# Nanobody swaps against an Arm DNA-binding domain-containing protein

The target was an Arm DNA-binding domain-containing protein from Dysgonomonadaceae.

Target sequence: MKSTYRVLFYIRKTRPNKDGLVTIAIRITIDGESIEFNPKLFVNPLIWNPIGRAEGRTKEAKEINDALDKIRSDLKNHYQEIYERDGFVTPEKLRDAYLGLDIQKLPYC

Starting nanobody, numbered sequentially along the chain: QVQLQESGGGLVQAGGSLRLSCAASGSISRTSATTWYRQAPGKQREWVATMFLNILRQYASSVEGRFTLSRDNAKNTVYLQMNSLKPEDTAVYYCNLFQKLRDYWGQGTQVTVSS

Predicted complex (target, then binder):
């Protein structure tokens, strides 16, 4: 059986800010377990496609999708590193590695 | 833990330019978001601009086309270049850094645009 790994970008039902923007949330799902977090990334909901992309050929859409692609790539790299180290990956461990929350103190002496 | 220091404010005539700096006392995470807010006397603090992942730069409609974000990672500093300044841009400008699920705030820098 293969491990499953999925990342979803979605907008939350929140009040738009003064410029009509809403936040994008990240859901990581690994083997049926999920975690969600808010990277404080914003998008115009009118261009948001529920598949997890901004639509259109505008600079705004391109920059949002470039940021999403970077996040997806970084998460995948952390997933692979954790899997090679530990033999399994949890969503919380992946989130923490991506956010730098699991960095140990490494004083050089 | 991380301390922020804004600088570069001052008095300028309408149509002029200023460059604000937000210097962090420690490393800025690659997964951080840096945001500028401003607050004029008697008004609510308003969002001005956000830099996300050094890739996406978003601006309030009131400043788009006039303000530009940039970052110098070696100096752990984010900049806000403000061109074509208007009297309504007069405010205290605050830098916010969101990283590692925490918000860090500077004390602000005054920008005054005279007509």
């Amino acid at each position: 059986m293969k491990s499953t790994y999925r990342v979803l970008f979605y907008i939350r039902k929140t009040r738009p800010n003064k410029d009509g923007l809403v936040t994008i949330a990240i859901r990581i799902t690994i083997d049926g377990e999920s975690i969600e977090f808010n990277p404080k990334l914003f998008v115009n909901p009118l261009i948001w496609n529920p598949i997890g992309r901004a639509e259109g050929r505008t600079k705004e859409a391109k920059e949002i999708n470039d940021a999403l692609d970077k996040i997806r790539s970084d998460l995948k790299n952390h997933y692979q590193e954790i899997y090679e180290r530990d033999g399994f990956v949890t969503p919380e461990k992946l989130r923490d590695a991506y956010l730098g929350l699991d960095i140990q103190k490494l004083p050089y002496c | 833990q991380v301390q922020l220091q804004e600088s570069g404010g001052g008095l300028v005539q309408a149509g002029g330019s200023l460059r604000l700096s937000c210097a962090a006392s420690g490393s800025i995470s690659r997964t951080s978001a840096t945001t500028w807010y401003r607050q004029a006397p008697g008004k609510q603090r308003e969002w001005v601009a956000t830099m996300f992942l050094n890739i996406l730069r978003q601006y309030a409609s009131s400043v788009e086309g006039r303000f530009t974000l940039s970052r110098d990672n070696a100096k752990n500093t984010v900049y806000l270049q403000m061109n074509s300044l208007k009297p309504e841009d007069t405010a205290v400008y605050y830098c916010n850094l969101f990283q590692k699920l925490r918000d860090y705030w500077g004390q602000g820098t005054q920008v005054t645009v005279s007509s």

Every structure and binding verdict here came from computation rather than measurement.

## 1. Leu56→Asp and Asp103→Asn

Leu56→Asp and Asp103→Asn within the binding region of the binder were predicted to strongly disfavor binding. In the starting design, Leu56 in CDR2 lay against target Glu63 and Ile64, and Asp103 in CDR3 formed a salt bridge with target Lys40. The mutant could not be placed reliably. A carboxylate near Glu63, the loss of the charge pair, or both may have been responsible.

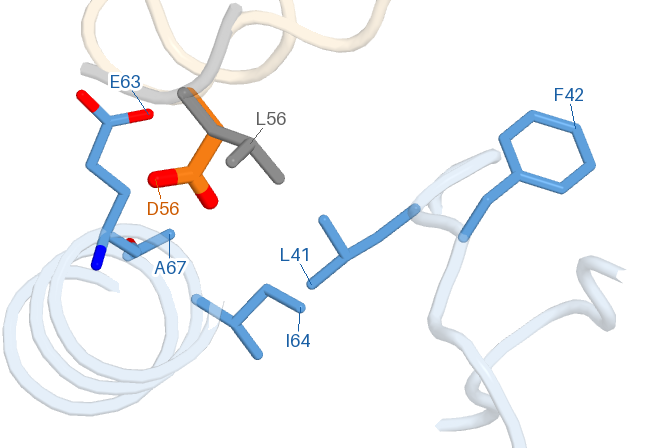
Leu56→Asp overlaid on the earlier pose, with the old side chain gray, the new one orange, and target residues including Glu63 and Ile64 blue. Each close-up shows one of several predicted models, with close polar atoms joined by dashes; the discussion ignores those that don't recur across predictions.

## 2. Phe98→Leu and Asp103→Gln

The Phe98→Leu, Asp103→Gln mutant was expected to bind less avidly than the working design. Both original CDR3 residues engaged target Lys40, one with an aromatic ring and the other with a negative charge. Removing both plausibly loosened the hold on that lysine, though the new pose was uncertain.

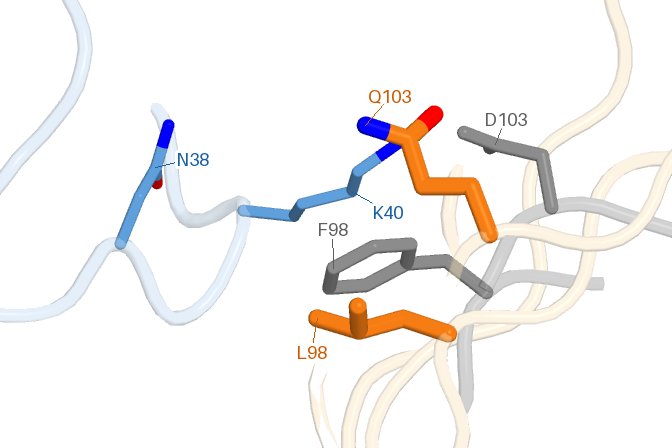
Phe98→Leu and Asp103→Gln beside target Asn38 and Lys40.

## 3. Phe52→Tyr and Phe98→Tyr

Predicted binding verdict, Phe52→Tyr and Phe98→Tyr in the binder: steady. In CDR2, Phe52 touched target Pro39, Lys40, Leu41, Ala67 and Ile71, of which tyrosine kept Pro39, Leu41 and Ile71. Binder residue 98 still met Lys40. Keeping both rings apparently preserved enough packing, but the swaps were not adopted.

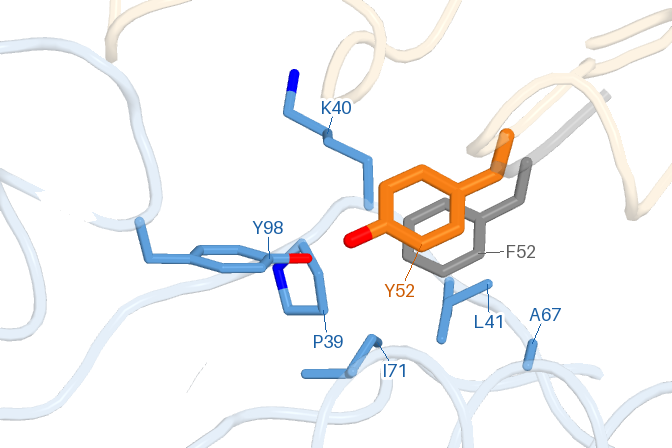
Phe52→Tyr with target Pro39, Lys40, Leu41, Ala67 and Ile71.

## 4. Phe52→Tyr and Leu56→Gly

Phe52→Tyr and Leu56→Gly within the binder's CDR2 were computed to disfavor binding heavily. No dependable pose emerged. Because Tyr52 had been tolerated in mutant 3, suspicion fell on glycine, which left no side chain to rest against target Glu63 and Ile64.

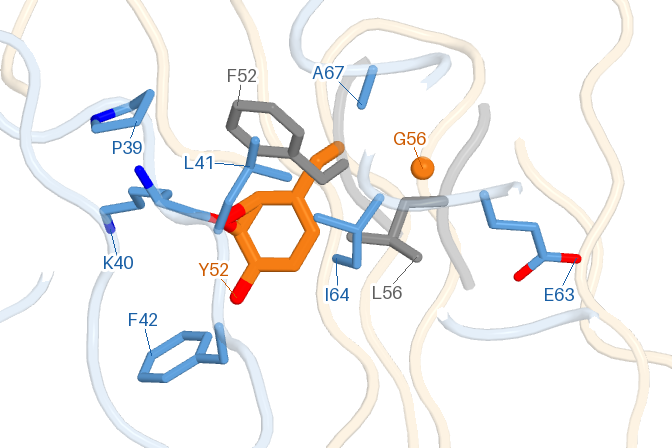
Phe52→Tyr and Leu56→Gly among target residues including Leu41, Glu63 and Ile64.

## 5. Arg30→Ser

The Arg30→Ser mutant was predicted to bind more avidly than the working design, and replaced it. Neither residue at this CDR1 position held a consistent contact with the target. Binder Arg57 gained a backbone hydrogen bond to target Glu63, so the benefit may have been indirect.

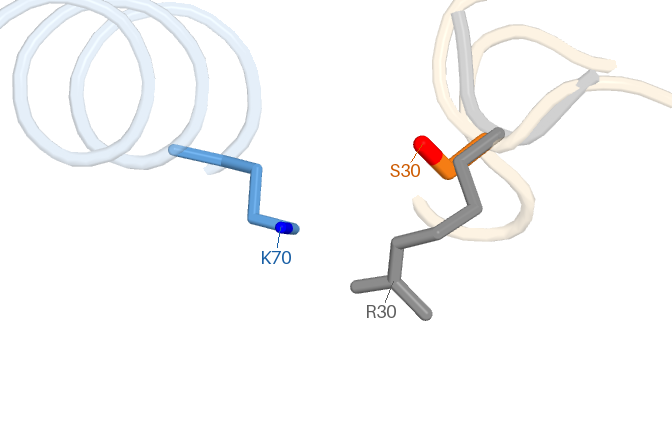
Arg30→Ser shown with target Lys70.

## 6. Ile55→Tyr and Lys100→Arg

Modelled binding verdict, Ile55→Tyr and Lys100→Arg in the binder: improved. Both swaps were kept. In CDR2, Ile55 had touched target Asp66, Ala67 and Lys70, whereas tyrosine reached only Lys70. In CDR3, Arg100 retained the contact with target Leu101 and added a hydrogen bond to the backbone of target Gly100, a role suited to arginine's several donors.

Elsewhere, binder Trp47 traded target Asp19 for Phe42, and binder Leu101 reached target Arg95. Binder Leu56 lost target Ile64, and binder Arg57 lost its hydrogen bond. Neither swap could be credited alone.

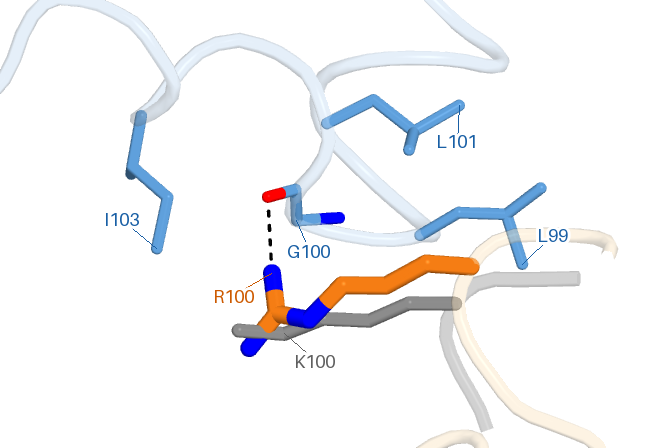
Lys100→Arg beside target Leu99, Gly100 and Leu101.

## 7. Leu53→Thr

Leu53→Thr within the binder's CDR2 was predicted to disfavor binding sharply. Leucine had rested on target Ile71, and the mutant's placement was unreliable. The shorter, more polar threonine probably could not sustain that hydrophobic contact.

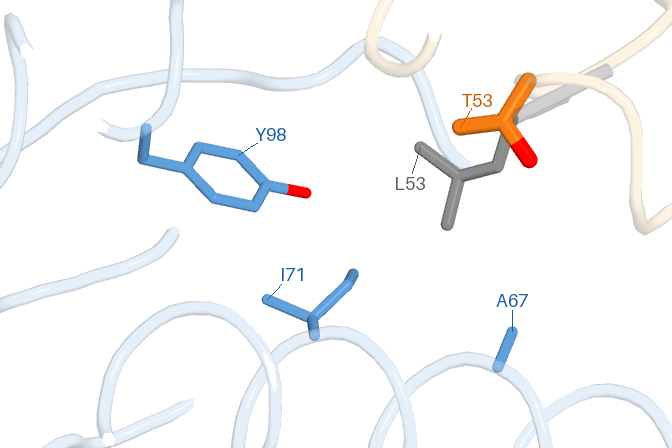
Leu53→Thr with target Ala67, Ile71 and Tyr98.

## 8. Phe52→Ile and Phe98→Tyr

The Phe52→Ile, Phe98→Tyr mutant was expected to bind far more avidly than the working design, and both swaps were carried forward. Ile52 kept only target Leu41 from phenylalanine's broad footprint, while binder residue 98 kept target Lys40 but lost Pro39. Binder Ala33 gained contact with target Lys40 and binder Leu53 with target Ala67, although binder Asp103 lost its salt bridge.

The smaller, branched isoleucine may have let its neighbors settle closer, but the contacts did not account for so large a gain.

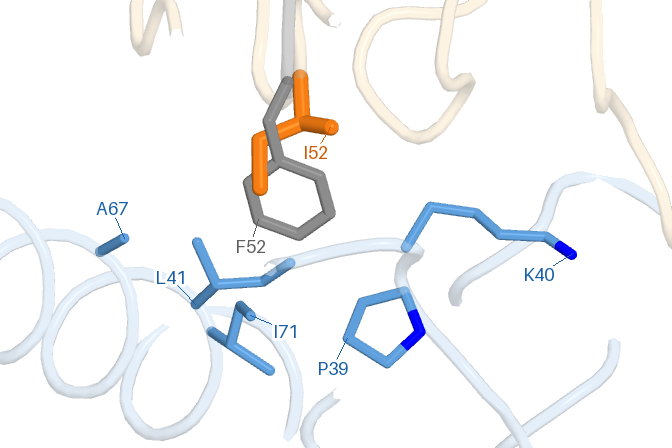
Phe52→Ile with target Pro39, Lys40, Leu41, Ala67 and Ile71.

## 9. Leu53→Asp

Computed binding verdict, Leu53→Asp in the binder: greatly worsened. Leucine had covered target Ala67 and Ile71, and no trustworthy pose was found with aspartate. Burying a charge against those nonpolar side chains would probably have been costly.

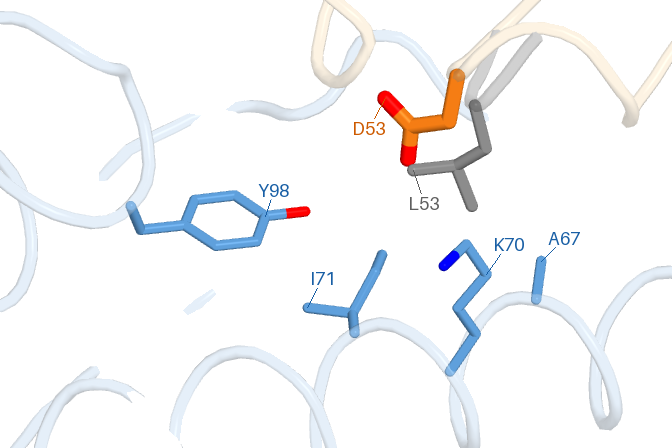
Leu53→Asp overlaid on the earlier pose, with target Ala67, Lys70 and Ile71.

## 10. Arg100→Gly

Arg100→Gly within the binder's CDR3 was predicted to disfavor binding. Arginine had leaned on target Gly100 and Leu101 and hydrogen-bonded to the former's backbone. The replacement only grazed target Leu101, suggesting that those side-chain interactions had been useful.

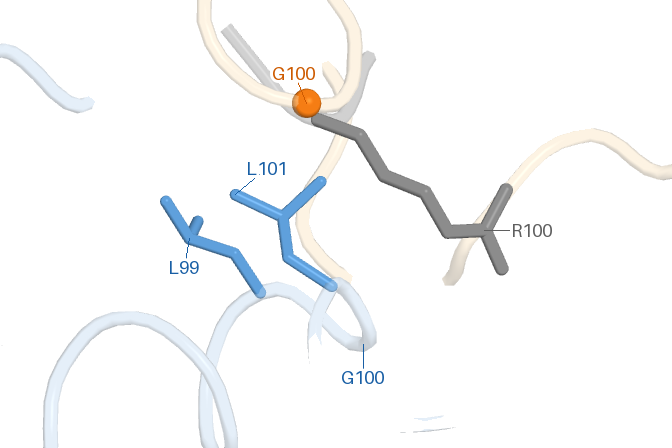
Arg100→Gly beside target Leu99, Gly100 and Leu101.

## 11. Ile52→Tyr

The Ile52→Tyr mutant was expected to bind far less avidly than the working design. Isoleucine had sat against target Leu41, while tyrosine gave no reliable pose. Although tyrosine had seemed comparable to phenylalanine in mutant 3, this single swap put isoleucine well ahead of it, perhaps because a compact aliphatic group fitted better than a ring.

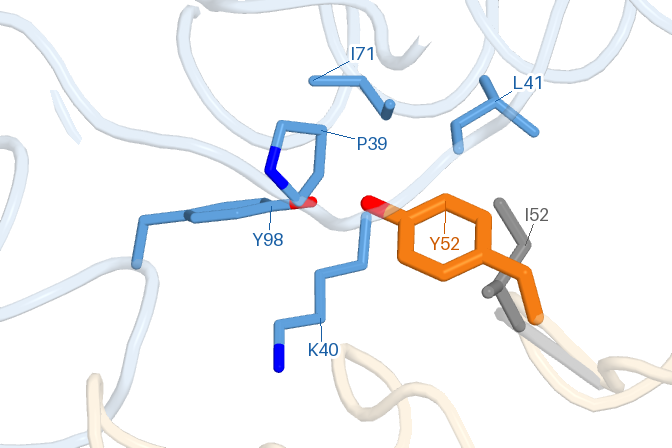
Ile52→Tyr with target Pro39, Lys40, Leu41 and Ile71.

## 12. Leu53→Trp and Arg100→Tyr

Predicted binding verdict, Leu53→Trp and Arg100→Tyr in the binder: much worsened. Tryptophan, possibly too bulky, lost leucine's contacts with target Ala67 and Ile71 and made no lasting new ones. Tyr100 spread across target Leu99, Gly100, Leu101 and Gln104 but lacked arginine's hydrogen bond, and binder Leu56 picked up target Leu41. The added packing apparently did not offset the losses.

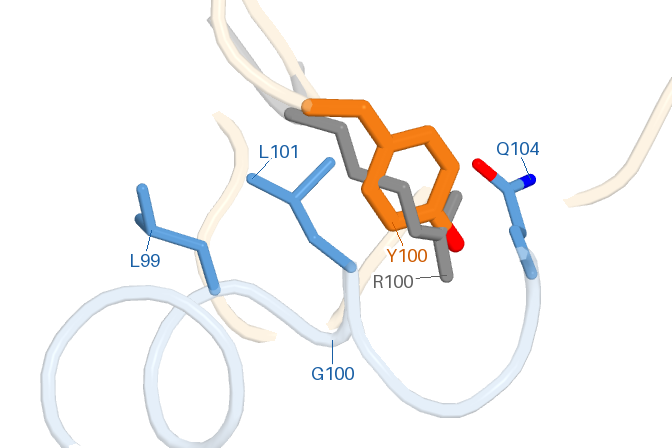
Arg100→Tyr with target Leu99, Gly100, Leu101 and Gln104.

## 13. Ile52→Asp

Ile52→Asp within the binder's CDR2 was modelled as strongly disfavoring binding. The mutant's position on the target was uncertain. A carboxylate was presumably a poor partner for target Leu41, where isoleucine had offered a nonpolar surface.

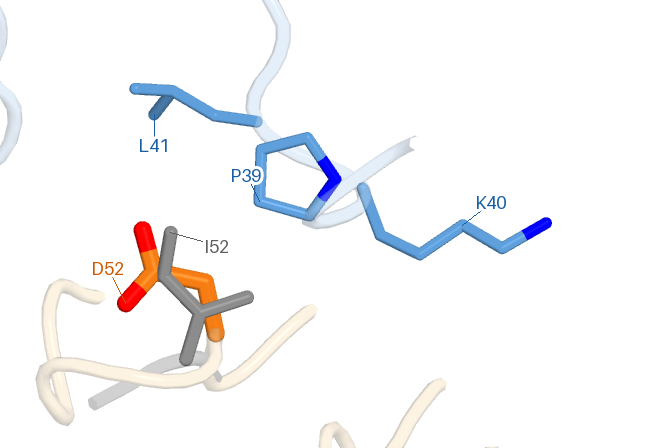
Ile52→Asp overlaid on the earlier pose, with target Pro39, Lys40 and Leu41.

## 14. Ile52→Phe and Tyr55→Arg

The Ile52→Phe, Tyr55→Arg mutant was predicted to bind much less avidly than the working design. Ile52 had contacted target Leu41 and Tyr55 target Lys70, but the new contacts could not be established. The restored ring may have fitted poorly, or arginine may have repelled the lysine.

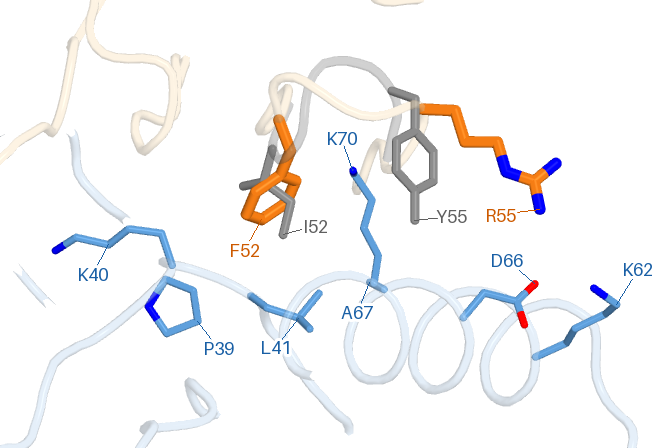
Ile52→Phe and Tyr55→Arg overlaid on the earlier pose, with target residues including Leu41, Asp66 and Lys70.

## 15. Gln58→Ile

Modelled binding verdict, Gln58→Ile in the binder: severely worsened. This CDR2 glutamine had both lain against target Phe42 and hydrogen-bonded to its backbone. Isoleucine's side chain could not make that bond, a plausible reason why no credible pose emerged.

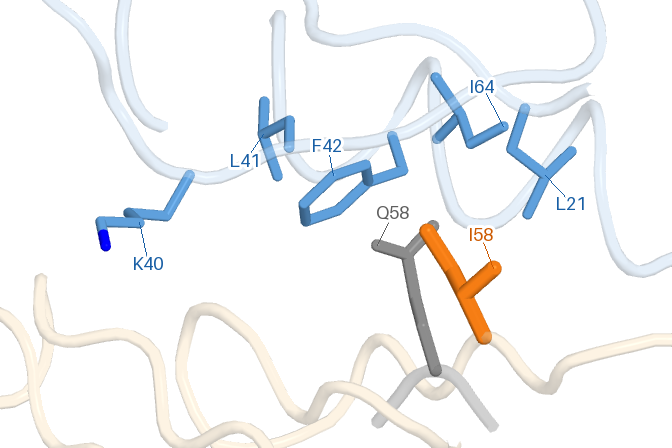
Gln58→Ile among target residues including Leu41 and Phe42.

## 16. Ser32→Ala

Ser32→Ala within the binder's CDR1 was predicted to favor binding, and was kept. Neither residue touched the target consistently, and binder Tyr55 lost its contact with target Lys70. The contacts left the improvement unexplained.

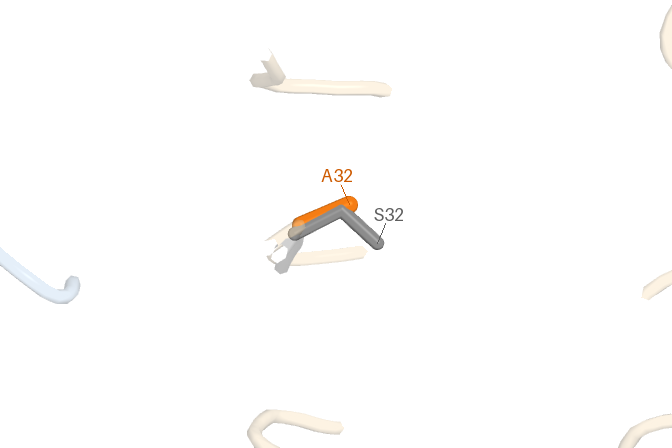
Ser32→Ala, with no target residue near enough to be drawn.

## The resulting design and the target's preferences

Mutant 16 was the best design overall, with a confidently modelled interface and far better predicted binding than the start. It carried Arg30→Ser, Ser32→Ala, Phe52→Ile, Ile55→Tyr, Phe98→Tyr and Lys100→Arg.

Final sequence: QVQLQESGGGLVQAGGSLRLSCAASGSISSTAATTWYRQAPGKQREWVATMILNYLRQYASSVEGRFTLSRDNAKNTVYLQMNSLKPEDTAVYYCNLYQRLRDYWGQGTQVTVSS

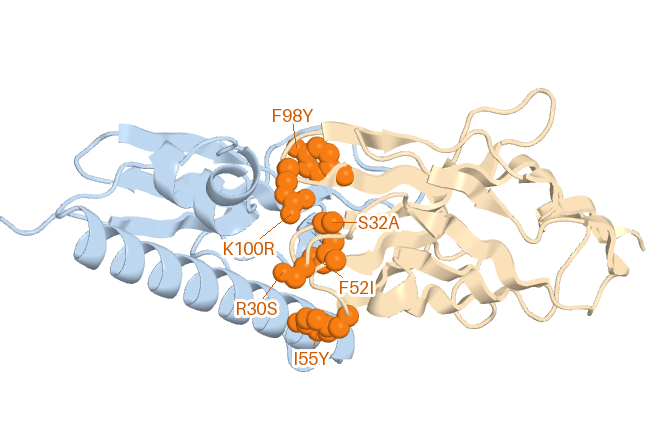
The whole final complex, with the target pale blue, the binder pale orange and side chains that differ from the start as orange spheres.

The predictions favored medium-sized aliphatic side chains in CDR2: Ile52 against target Lys40 and Leu41, Leu53 against target Ala67 and Ile71, and probably Leu56 against target Glu63, though that position was changed only in pairs. They also favored side chains able to hydrogen-bond to the target's backbone, with binder Gln58 reaching Phe42 and binder Arg100 reaching Gly100. An aromatic residue at binder position 98 appeared to suit target Lys40, and small residues at 30 and 32 helped without steady contact.

Unchanged binder residues completed the interface. Thr31 met target Tyr98, and Leu101 met target Arg95, Leu99 and Leu101. From the framework, Glu46 formed a salt bridge with target Lys18, Trp47 covered target Leu21 and Phe42, and Ser61 hydrogen-bonded to target Asp19.

On the binder, the predictions argued against aspartate at 52 or 53, tyrosine in place of Ile52, threonine at 53, isoleucine at 58 and glycine at 100. Paired swaps also cast doubt on phenylalanine at 52, tryptophan at 53, arginine at 55, and aspartate or glycine at 56.